The starting design is an antibody Fv modelled against a glyoxalase-like domain-containing protein from Lysobacter.

Target: MINAHEQSEGRLFLQLYCHDQEQMAQFYESVLPFARVSDYIHGTGGGGEGYRHLVLARKDNGGAQIHLIHAKSWEEKALIGNLHFCVSVRRPLQIREFIEWRGLNVVAYHEAPWQETLVFQDPAGNTVSAVAFAPEVVGCGS

Starting design: VH: QVQLQQSGPELVRPGASVKMSCKASGYTFPIYMDHWVKQRPGQALEWIGMITNISGTVTLNQKFRGKATLNVDKSSNTAYMQLSSLTSEDSAVYYCARSESPILYWGQGTTLTVSS VL: DIQMTQSPASLSASVGETVTITCRASENVGNSVTWYQQKQGKSPQLLVYNANNLAEGVPSRFSGSGSGTQFSLKINSLQPEDFGGYFCQHRFLDPATFGGGTKLEVK

Predicted complex (target, then binder):
């Protein structure tokens, strides 16, 4: 469980704006190695309802978190689908089957001796690279 | 071509459990998912869930959490589904299917009858 | 859950006619709709995936169309082997919900 002390832990997180927080959470939980770890309201200083943060984290480490936020304003809606980031996985090809089964967009697949990479779009249109590195390459390992 | 052979019909009492099998034979790709689907007489198909061959990751329809358990045995190329705490609502034909997108192979179905 | 509303529930037609079956998704599912044929007593068979792609070995008289929430399966110049059941399914989110089905009968 992540609480008000999470900033003291030096944690990096991504904020992803989306139309549907549950849709996005289900995608990341089923396609990638994420699990829900927190669900809370972050206030804007008392002027409104605040924002629900649905928080996902890697199942097996203390890596970066993803905070899913429903986009309310026009400016926030313009941020939907605008991120590109990487996630380490064991077999990018297995992720491709998940993506293709769902009819989602596979952007690219690259295989080299040092790296296997699948590039795809999540339901909000963000570009995600699922990567596996060879053992002697420093990066997103398993 | 992959062929999926499902286990034979089951007649069981309420409250019991049953384990069904789905054996694959023939040529198969190294990456696939196995799906399970329920069909009661005269009703629509219901997707129960899926299991991956590499990681063994299970995704279940929430309606079947606590009801269905999915497993694979790679050495025999066989997928399994166990249904627990059976009631008359569980009487149906159950299909397994293997996706190697875009290709989808189907088993012949296993008929389950839950009768007191 | 995303619901798939399929219509008509039954349809009578003669060999040589052209028929259209429709499905409406309760939410936007993009192109993530699949069509199946199911003969009585048999398992389903894939016809169309991702809304408009024919599966391997499916005759060209079948076609799928649509995106978002409205989808159709069209069968041109019906053949005797085309009579039977037809189902749509979305695969956009779990559970991958099926439509109620259409029974296509010879007139």
């Amino acid at each position: 469980m992540i609480n008000a002390h999470e900033q003291s832990e030096g944690r990096l997180f991504l904020q992803l704006y989306c139309h549907d927080q549950e849709q996005m959470a289900q995608f990341y939980e089923s396609v990638l190695p994420f699990a829900r770890v927190s669900d809370y309201i972050h206030g804007t200083g008392g002027g409104g309802e605040g924002y629900r943060h649905l928080v996902l984290a890697r199942k097996d480490n203390g890596g970066a978190q993803i905070h899913l936020i429903h986009a309310k304003s026009w400016e926030e809606k313009a941020l939907i689908g605008n991120l590109h980031f990487c996630v380490s996985v064991r077999r990018p090809l297995q992720i491709r089957e998940f993506i293709e089964w769902r009819g989602l967009n596979v952007v690219a697949y690259h295989e080299a001796p040092w790296q296997e990479t699948l590039v795809f779009q999540d339901p909000a249109g963000n570009t995600v690279s699922a990567v596996a590195f060879a053992p002697e390459v420093v990066g997103c390992g398993s | 071509q992959v062929q999926l052979q499902q286990s034979g019909p089951e007649l069981v009492r309420p409250g019991a459990s049953v384990k069904m099998s789905c054996k694959a034979s023939g040529y198969t790709f190294p990456i696939y998912m196995d799906h399970w689907v329920k069909q009661r007489p005269g009703q629509a198909l219901e997707w129960i869930g899926m299991i991956t061959n590499i990681s063994g990751t299970v995704t279940l329809n929430q309606k079947f959490r606590g009801k269905a358990t999915l497993n694979v045995d790679k050495s025999s190329n066989t997928a399994y589904m166990q249904l627990s705490s059976l009631t008359s609502e569980d009487s149906a034909v159950y299909y397994c299917a293997r996706s190697e997108s875009p290709i989808l192979y189907w088993g012949q179905g296993t008929t389950l009858t839950v009768s007191s | 859950d995303i619901q798939m509303t399929q219509s008509p529930a039954s349809l009578s037609a003669s060999v040589g006619e052209t028929v259209t079956i429709t499905c409406r998704a309760s939410e936007n599912v993009g192109n993530s709709v699949t069509w199946y044929q199911q003969k009585q007593g048999k398992s389903p068979q894939l016809l169309v995936y991702n809304a408009n792609n024919l599966a391997e070995g499916v005759p060209s008289r079948f076609s799928g169309s649509g995106s978002g929430t409205q989808f159709s399966l069209k069968i041109n110049s019906l053949q005797p082997e085309d009579f039977g059941g037809y189902f749509c399914q979305h695969r956009f989110l779990d559970p991958a919900t099926f439509g109620g089905g259409t029974k296509l009968e010879v007139k």

All structures and outcomes here are computed, and none is measured in an experiment. Heavy- and light-chain residues carry the prefixes H: and L:, while target residues have none. Numbering runs sequentially along each chain, not by an antibody scheme.

The Fv sits on a mostly helical surface. Its heavy chain covers L93, Q94, E97, F98, E100 and W101, while its light chain reaches Q23, Q26, W101, R102 and L104. Each round makes swaps in the parent sequence, the best design so far.

## Round 1

What does H:Y32W + L:D94N do? H:Y32 only grazes Q94, while L:D94 forms a salt bridge with R102.

Prediction: The pair is expected to hurt badly, and the parent sequence stays. No reliable pose emerges. Losing the salt bridge is a plausible cause, but this round cannot separate that from the bulkier tryptophan.

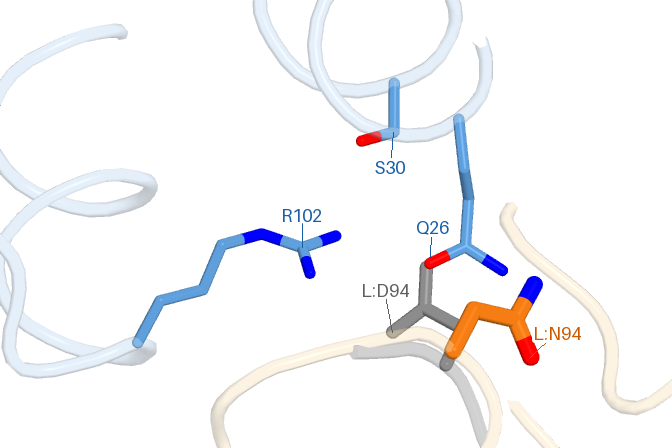
L:D94N is overlaid on the parent's pose near Q26, S30 and R102, with the old side chain gray, the new one orange and target residues blue. These views use one predicted model apiece and draw its polar contacts as dashes; the discussion ignores those that don't recur across predictions.

## Round 2

How does H:I31L + L:R91W fare? H:I31 rests against L93 and Q94, and L:R91 against W101.

Prediction: These swaps are predicted to destabilize the complex severely, so neither is kept. The Fv cannot be placed with confidence. A rigid indole may crowd W101, though the leucine's different branching could also matter.

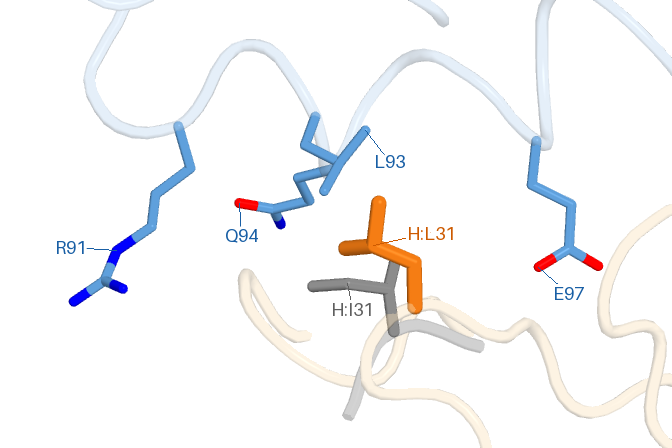
H:I31L is shown with target residues R91, L93, Q94 and E97.

## Round 3

What about H:I31F + H:S101Y? H:I31 touches L93 and Q94. H:S101 lies against E100 and hydrogen-bonds to E97 through both backbone and side chain.

Prediction: A large destabilization is predicted, and the parent sequence stands. There is no dependable pose to inspect. Either aromatic ring might be too big for its place against the helix.

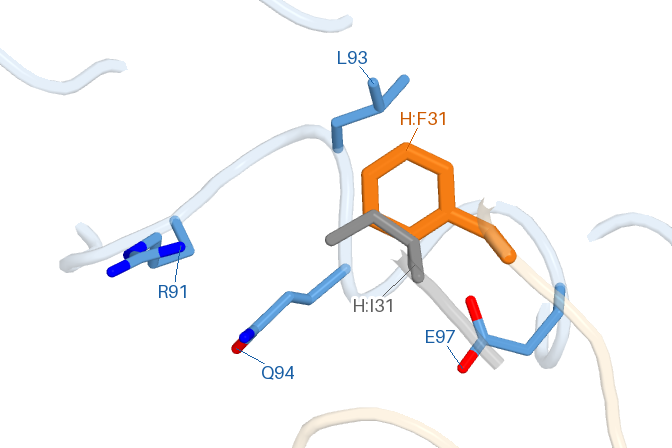
H:I31F appears beside target residues R91, L93, Q94 and E97.

## Round 4

What follows from H:M33L? This CDR-H1 methionine nestles against E97, F98 and W101.

Prediction: Stability is expected to stay about the same, and the swap is not adopted. Leucine touches the same residues, suggesting that either medium-sized hydrophobic side chain can cover this patch.

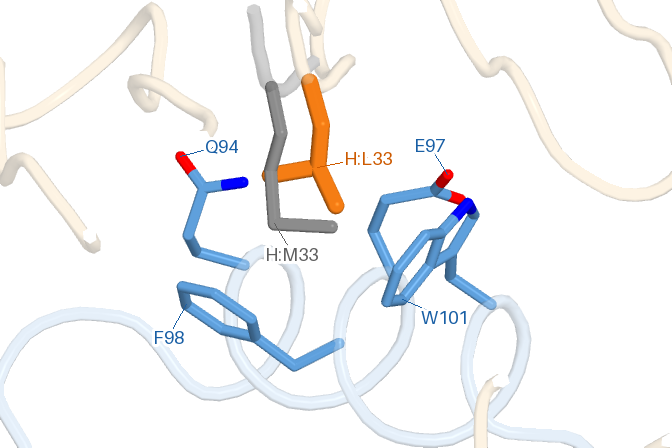
H:M33L is shown among Q94, E97, F98 and W101.

## Round 5

What happens with L:D94E? The CDR-L3 aspartate pairs with the positive charge of R102.

Prediction: This swap is predicted to destabilize the complex greatly and is dropped. The model finds no convincing placement. Glutamate keeps the charge but adds a methylene group, so the salt bridge may depend on aspartate's shorter reach.

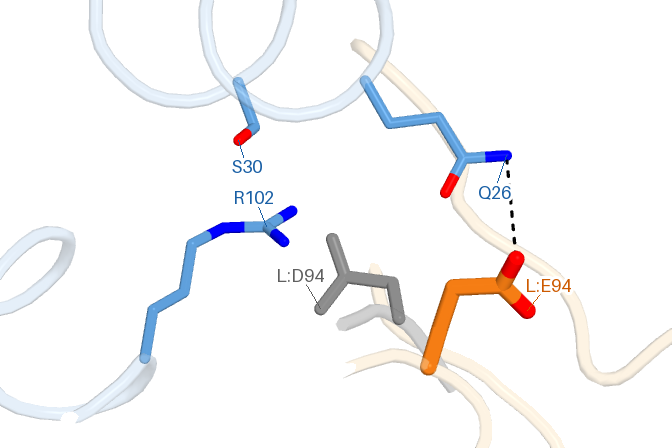
L:D94E is drawn with Q26, S30 and R102.

## Round 6

And L:D94N alone? It replaces the same salt-bridge partner of R102 with a neutral amide.

Prediction: It too is expected to hurt badly, leaving the parent sequence in place. Again no pose is trustworthy. Asparagine keeps the size and glutamate the charge, so the site appears to need both. This swap could by itself account for round 1, leaving the effect of H:Y32W unknown.

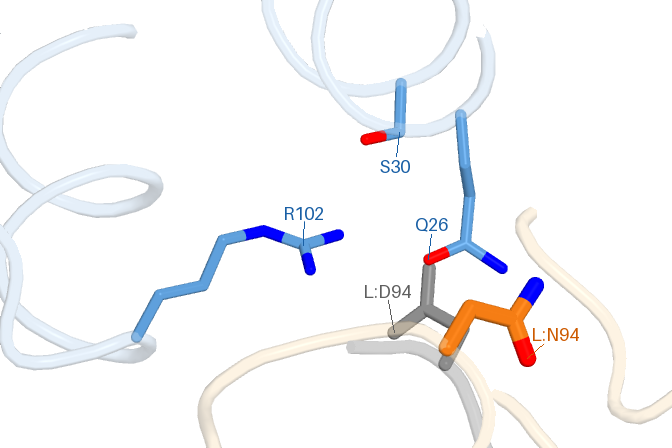
L:D94N is overlaid on the parent's pose beside Q26, S30 and R102.

## Round 7

What is the effect of H:T52P? The CDR-H2 threonine leans on Q94 and F98.

Prediction: Proline is predicted to stabilize the complex and enters the parent sequence. It touches the same residues, so new partners do not explain the gain. Its ring may steady the loop, or suit the aromatic F98 better than a side chain bearing a hydroxyl.

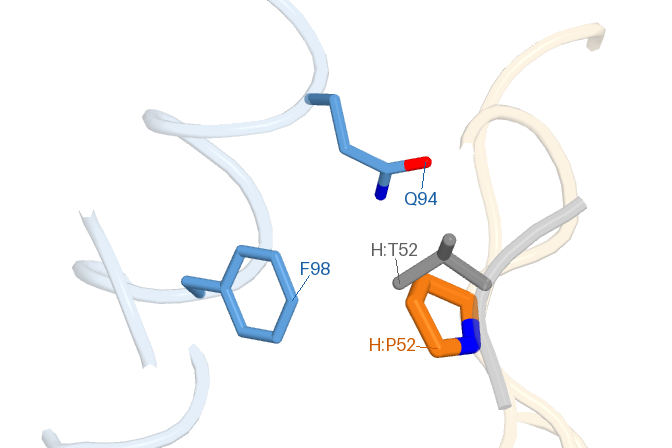
H:T52P is shown next to Q94 and F98.

## Round 8

How does the complex respond to L:L93Q? In the current parent sequence, this leucine sits against Q23.

Prediction: Strong destabilization is predicted, so leucine stays. The variant's pose is too uncertain to read. Although Q23 is polar, its methylene groups may favor a hydrophobic neighbor. The swap might also disturb the adjacent L:D94.

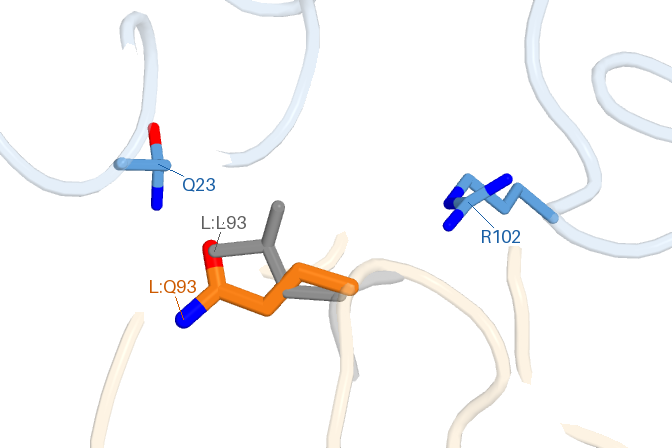
L:L93Q is overlaid on the parent's pose with Q23 and R102.

## Round 9

What comes of H:T57D? This CDR-H2 threonine has no consistent contact with the target.

Prediction: The swap is expected to help and is carried forward. Aspartate makes no lasting contact either, and H:M50 loses its packing against F98, so the contacts do not explain the result. An effect on loop shape or a longer-range attraction to target arginines is possible.

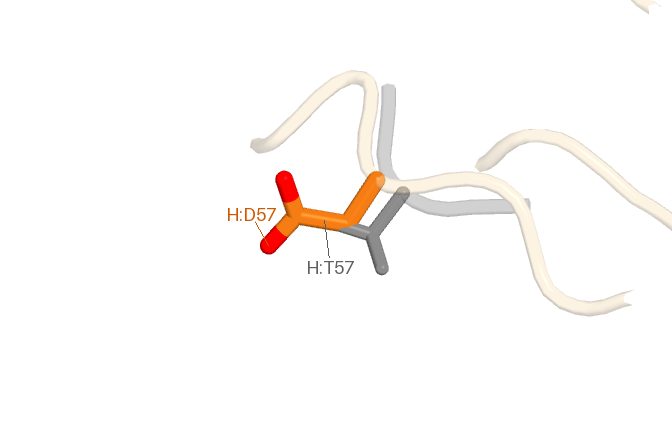
H:T57D is shown with no target residue close enough to draw.

## Round 10

What does L:S32Q change? The CDR-L1 serine hydrogen-bonds to the backbone of R102.

Prediction: Glutamine is expected to hurt, and serine is retained. The new side chain keeps that bond and adds one to Q23. L:R91 gains backbone-mediated hydrogen bonds with W101 and R102, and H:M50 regains F98, but L:F92 leaves L104. The added bonds may not repay the lost packing and the cost of confining a longer polar side chain.

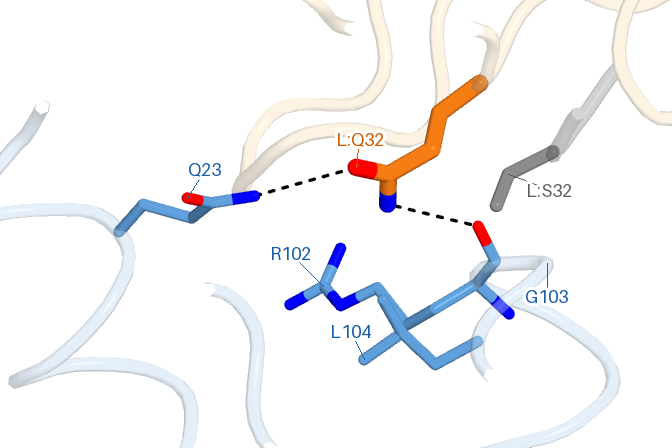
L:S32Q appears with Q23, R102, G103 and L104.

## Round 11

Where does H:M50K + H:I54Q lead? H:M50 just brushes R102. H:I54 rests on Q94 and makes backbone hydrogen bonds to R90 and Q94.

Prediction: Together they are predicted to destabilize the complex, and both are discarded. H:K50 puts a positive charge near R102. H:Q54 keeps the Q94 contacts, while its other backbone bond shifts from R90 to R91. New hydrogen bonds link H:S101 to the W101 backbone and the L:F92 backbone to R102. Charge repulsion is a likely cost, though neither swap is tested alone.

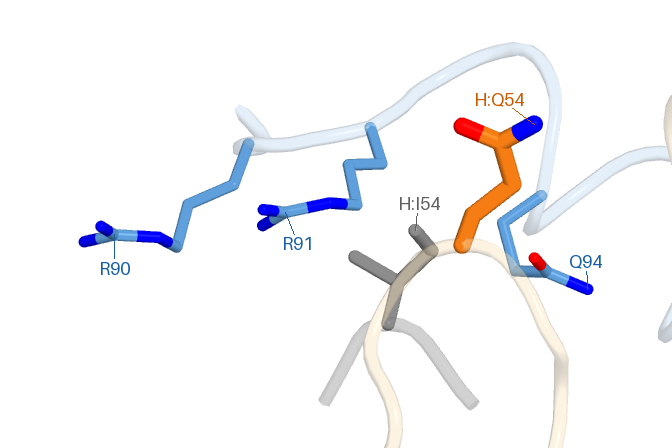
H:I54Q is drawn with target residues R90, R91 and Q94.

## Round 12

How does L:N50Y + L:R91Y turn out? L:N50 skims E100 and G103, while L:R91 lies along W101 and R102.

Prediction: The tyrosines are expected to hurt severely and are not kept. No credible pose results. As in round 2, an aromatic replacement for L:R91 may fit poorly, but both rounds include a second swap that could be responsible.

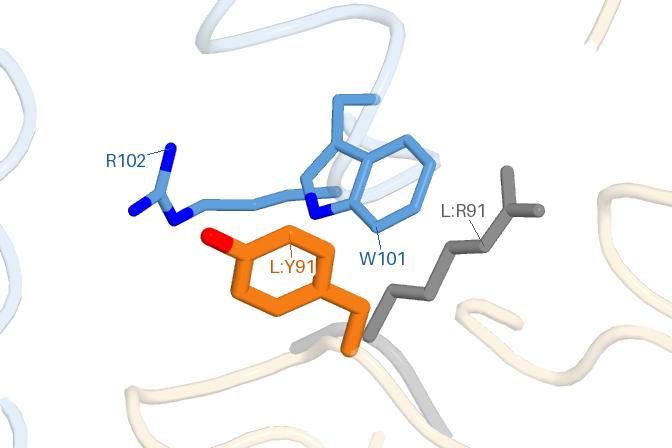
L:R91Y is overlaid on the parent's pose near W101 and R102.

## Round 13

What results from H:E100R + L:F92L? H:E100 makes only glancing contact with E97, and L:F92 presses against Q23 and L104.

Prediction: This pair is predicted to stabilize the complex greatly, and both swaps join the parent sequence. H:R100 still only grazes E97. L:L92 gives up the phenylalanine's packing and makes a backbone hydrogen bond to R102. L:E27 and the backbone of L:N28 gain hydrogen bonds to Q23, and H:S101 settles against W101.

Reversing the charge near E97 may turn repulsion into attraction, while the smaller leucine may let CDR-L1 approach Q23. Their separate contributions are unknown.

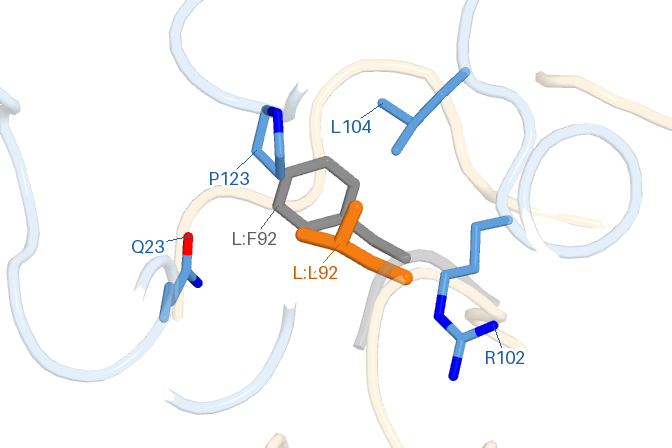
L:F92L is shown with Q23, R102, L104 and P123.

## Round 14

What does H:M33L + H:S101G bring? H:M33 contacts E97, F98 and W101. H:S101 touches E100 and W101, and hydrogen-bonds to E97 and the W101 backbone.

Prediction: The combination is expected to help and is adopted. H:L33 keeps the methionine's partners, while H:G101 retains only the backbone bond to E97. H:S55 gains packing against R91 and a hydrogen bond to Q94. Meanwhile H:I54 loses its Q94 contacts, and H:S99 its bond to E97.

Glycine may let CDR-H3 adopt a more comfortable shape. The neutral result for H:M33L in round 4 fits that idea, but it comes from a different parent sequence and cannot settle the credit.

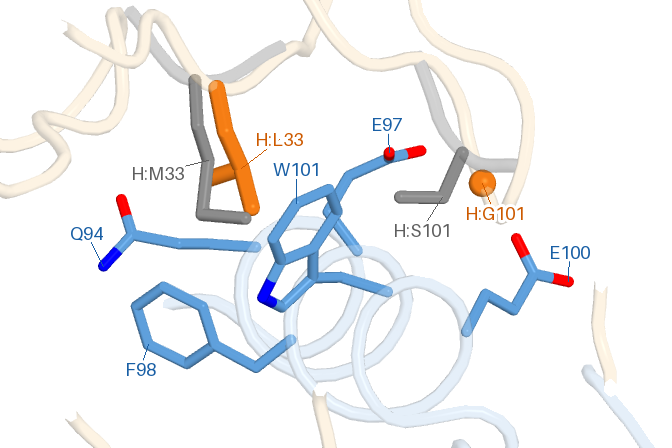
H:M33L + H:S101G is shown with Q94, E97, F98, E100 and W101.

## Which design comes out ahead?

The round 14 design is the best overall, carrying H:M33L + H:T52P + H:T57D + H:E100R + H:S101G + L:F92L. It is predicted to form a far more stable complex than the starting design, and its interface is modelled with confidence.

Final design: VH: QVQLQQSGPELVRPGASVKMSCKASGYTFPIYLDHWVKQRPGQALEWIGMIPNISGDVTLNQKFRGKATLNVDKSSNTAYMQLSSLTSEDSAVYYCARSRGPILYWGQGTTLTVSS VL: DIQMTQSPASLSASVGETVTITCRASENVGNSVTWYQQKQGKSPQLLVYNANNLAEGVPSRFSGSGSGTQFSLKINSLQPEDFGGYFCQHRLLDPATFGGGTKLEVK

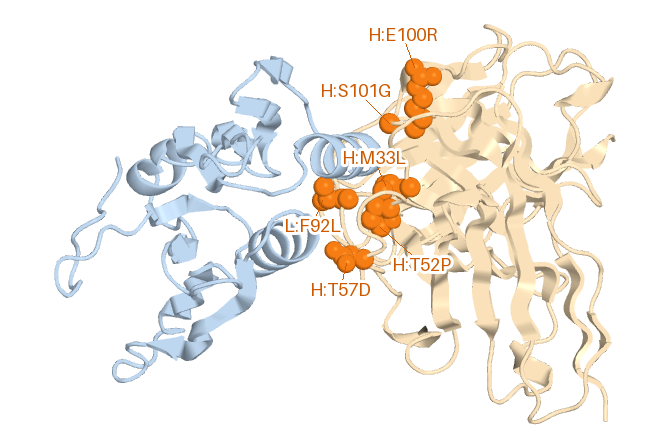
The whole final complex shows the target in pale blue, the binder in pale orange and the side chains changed from the start as orange spheres.

## What does this target want from a binder?

The predictions favor a compact, largely hydrophobic surface over F98 and W101. Leucine or methionine at H:33 covers both, H:M50 and H:P52 meet F98, and H:H35, H:S99, H:L104 and L:R91 surround W101. Nearby, H:I31 touches L93, H:S55 bonds to Q94, and the H:G101 backbone bonds to E97.

Around R102, they favor aspartate at L:94 for the salt bridge and a small serine at L:32 for the bond to the target backbone. Beside Q23, leucine at L:93 is strongly preferred to glutamine. Aspartate at H:57 is expected to help without steady contact, while H:R100, L:L92 and H:G101 are supported only as parts of paired swaps.

The predictions argue against lengthening or neutralizing L:D94, and against glutamine at L:32 or L:93. Less certainly, since these swaps come in pairs, they disfavor lysine at H:50 near R102 and new aromatic bulk at H:31, H:101, L:50 or L:91. Side-chain size and charge appear to be better guides here than added hydrogen bonds alone.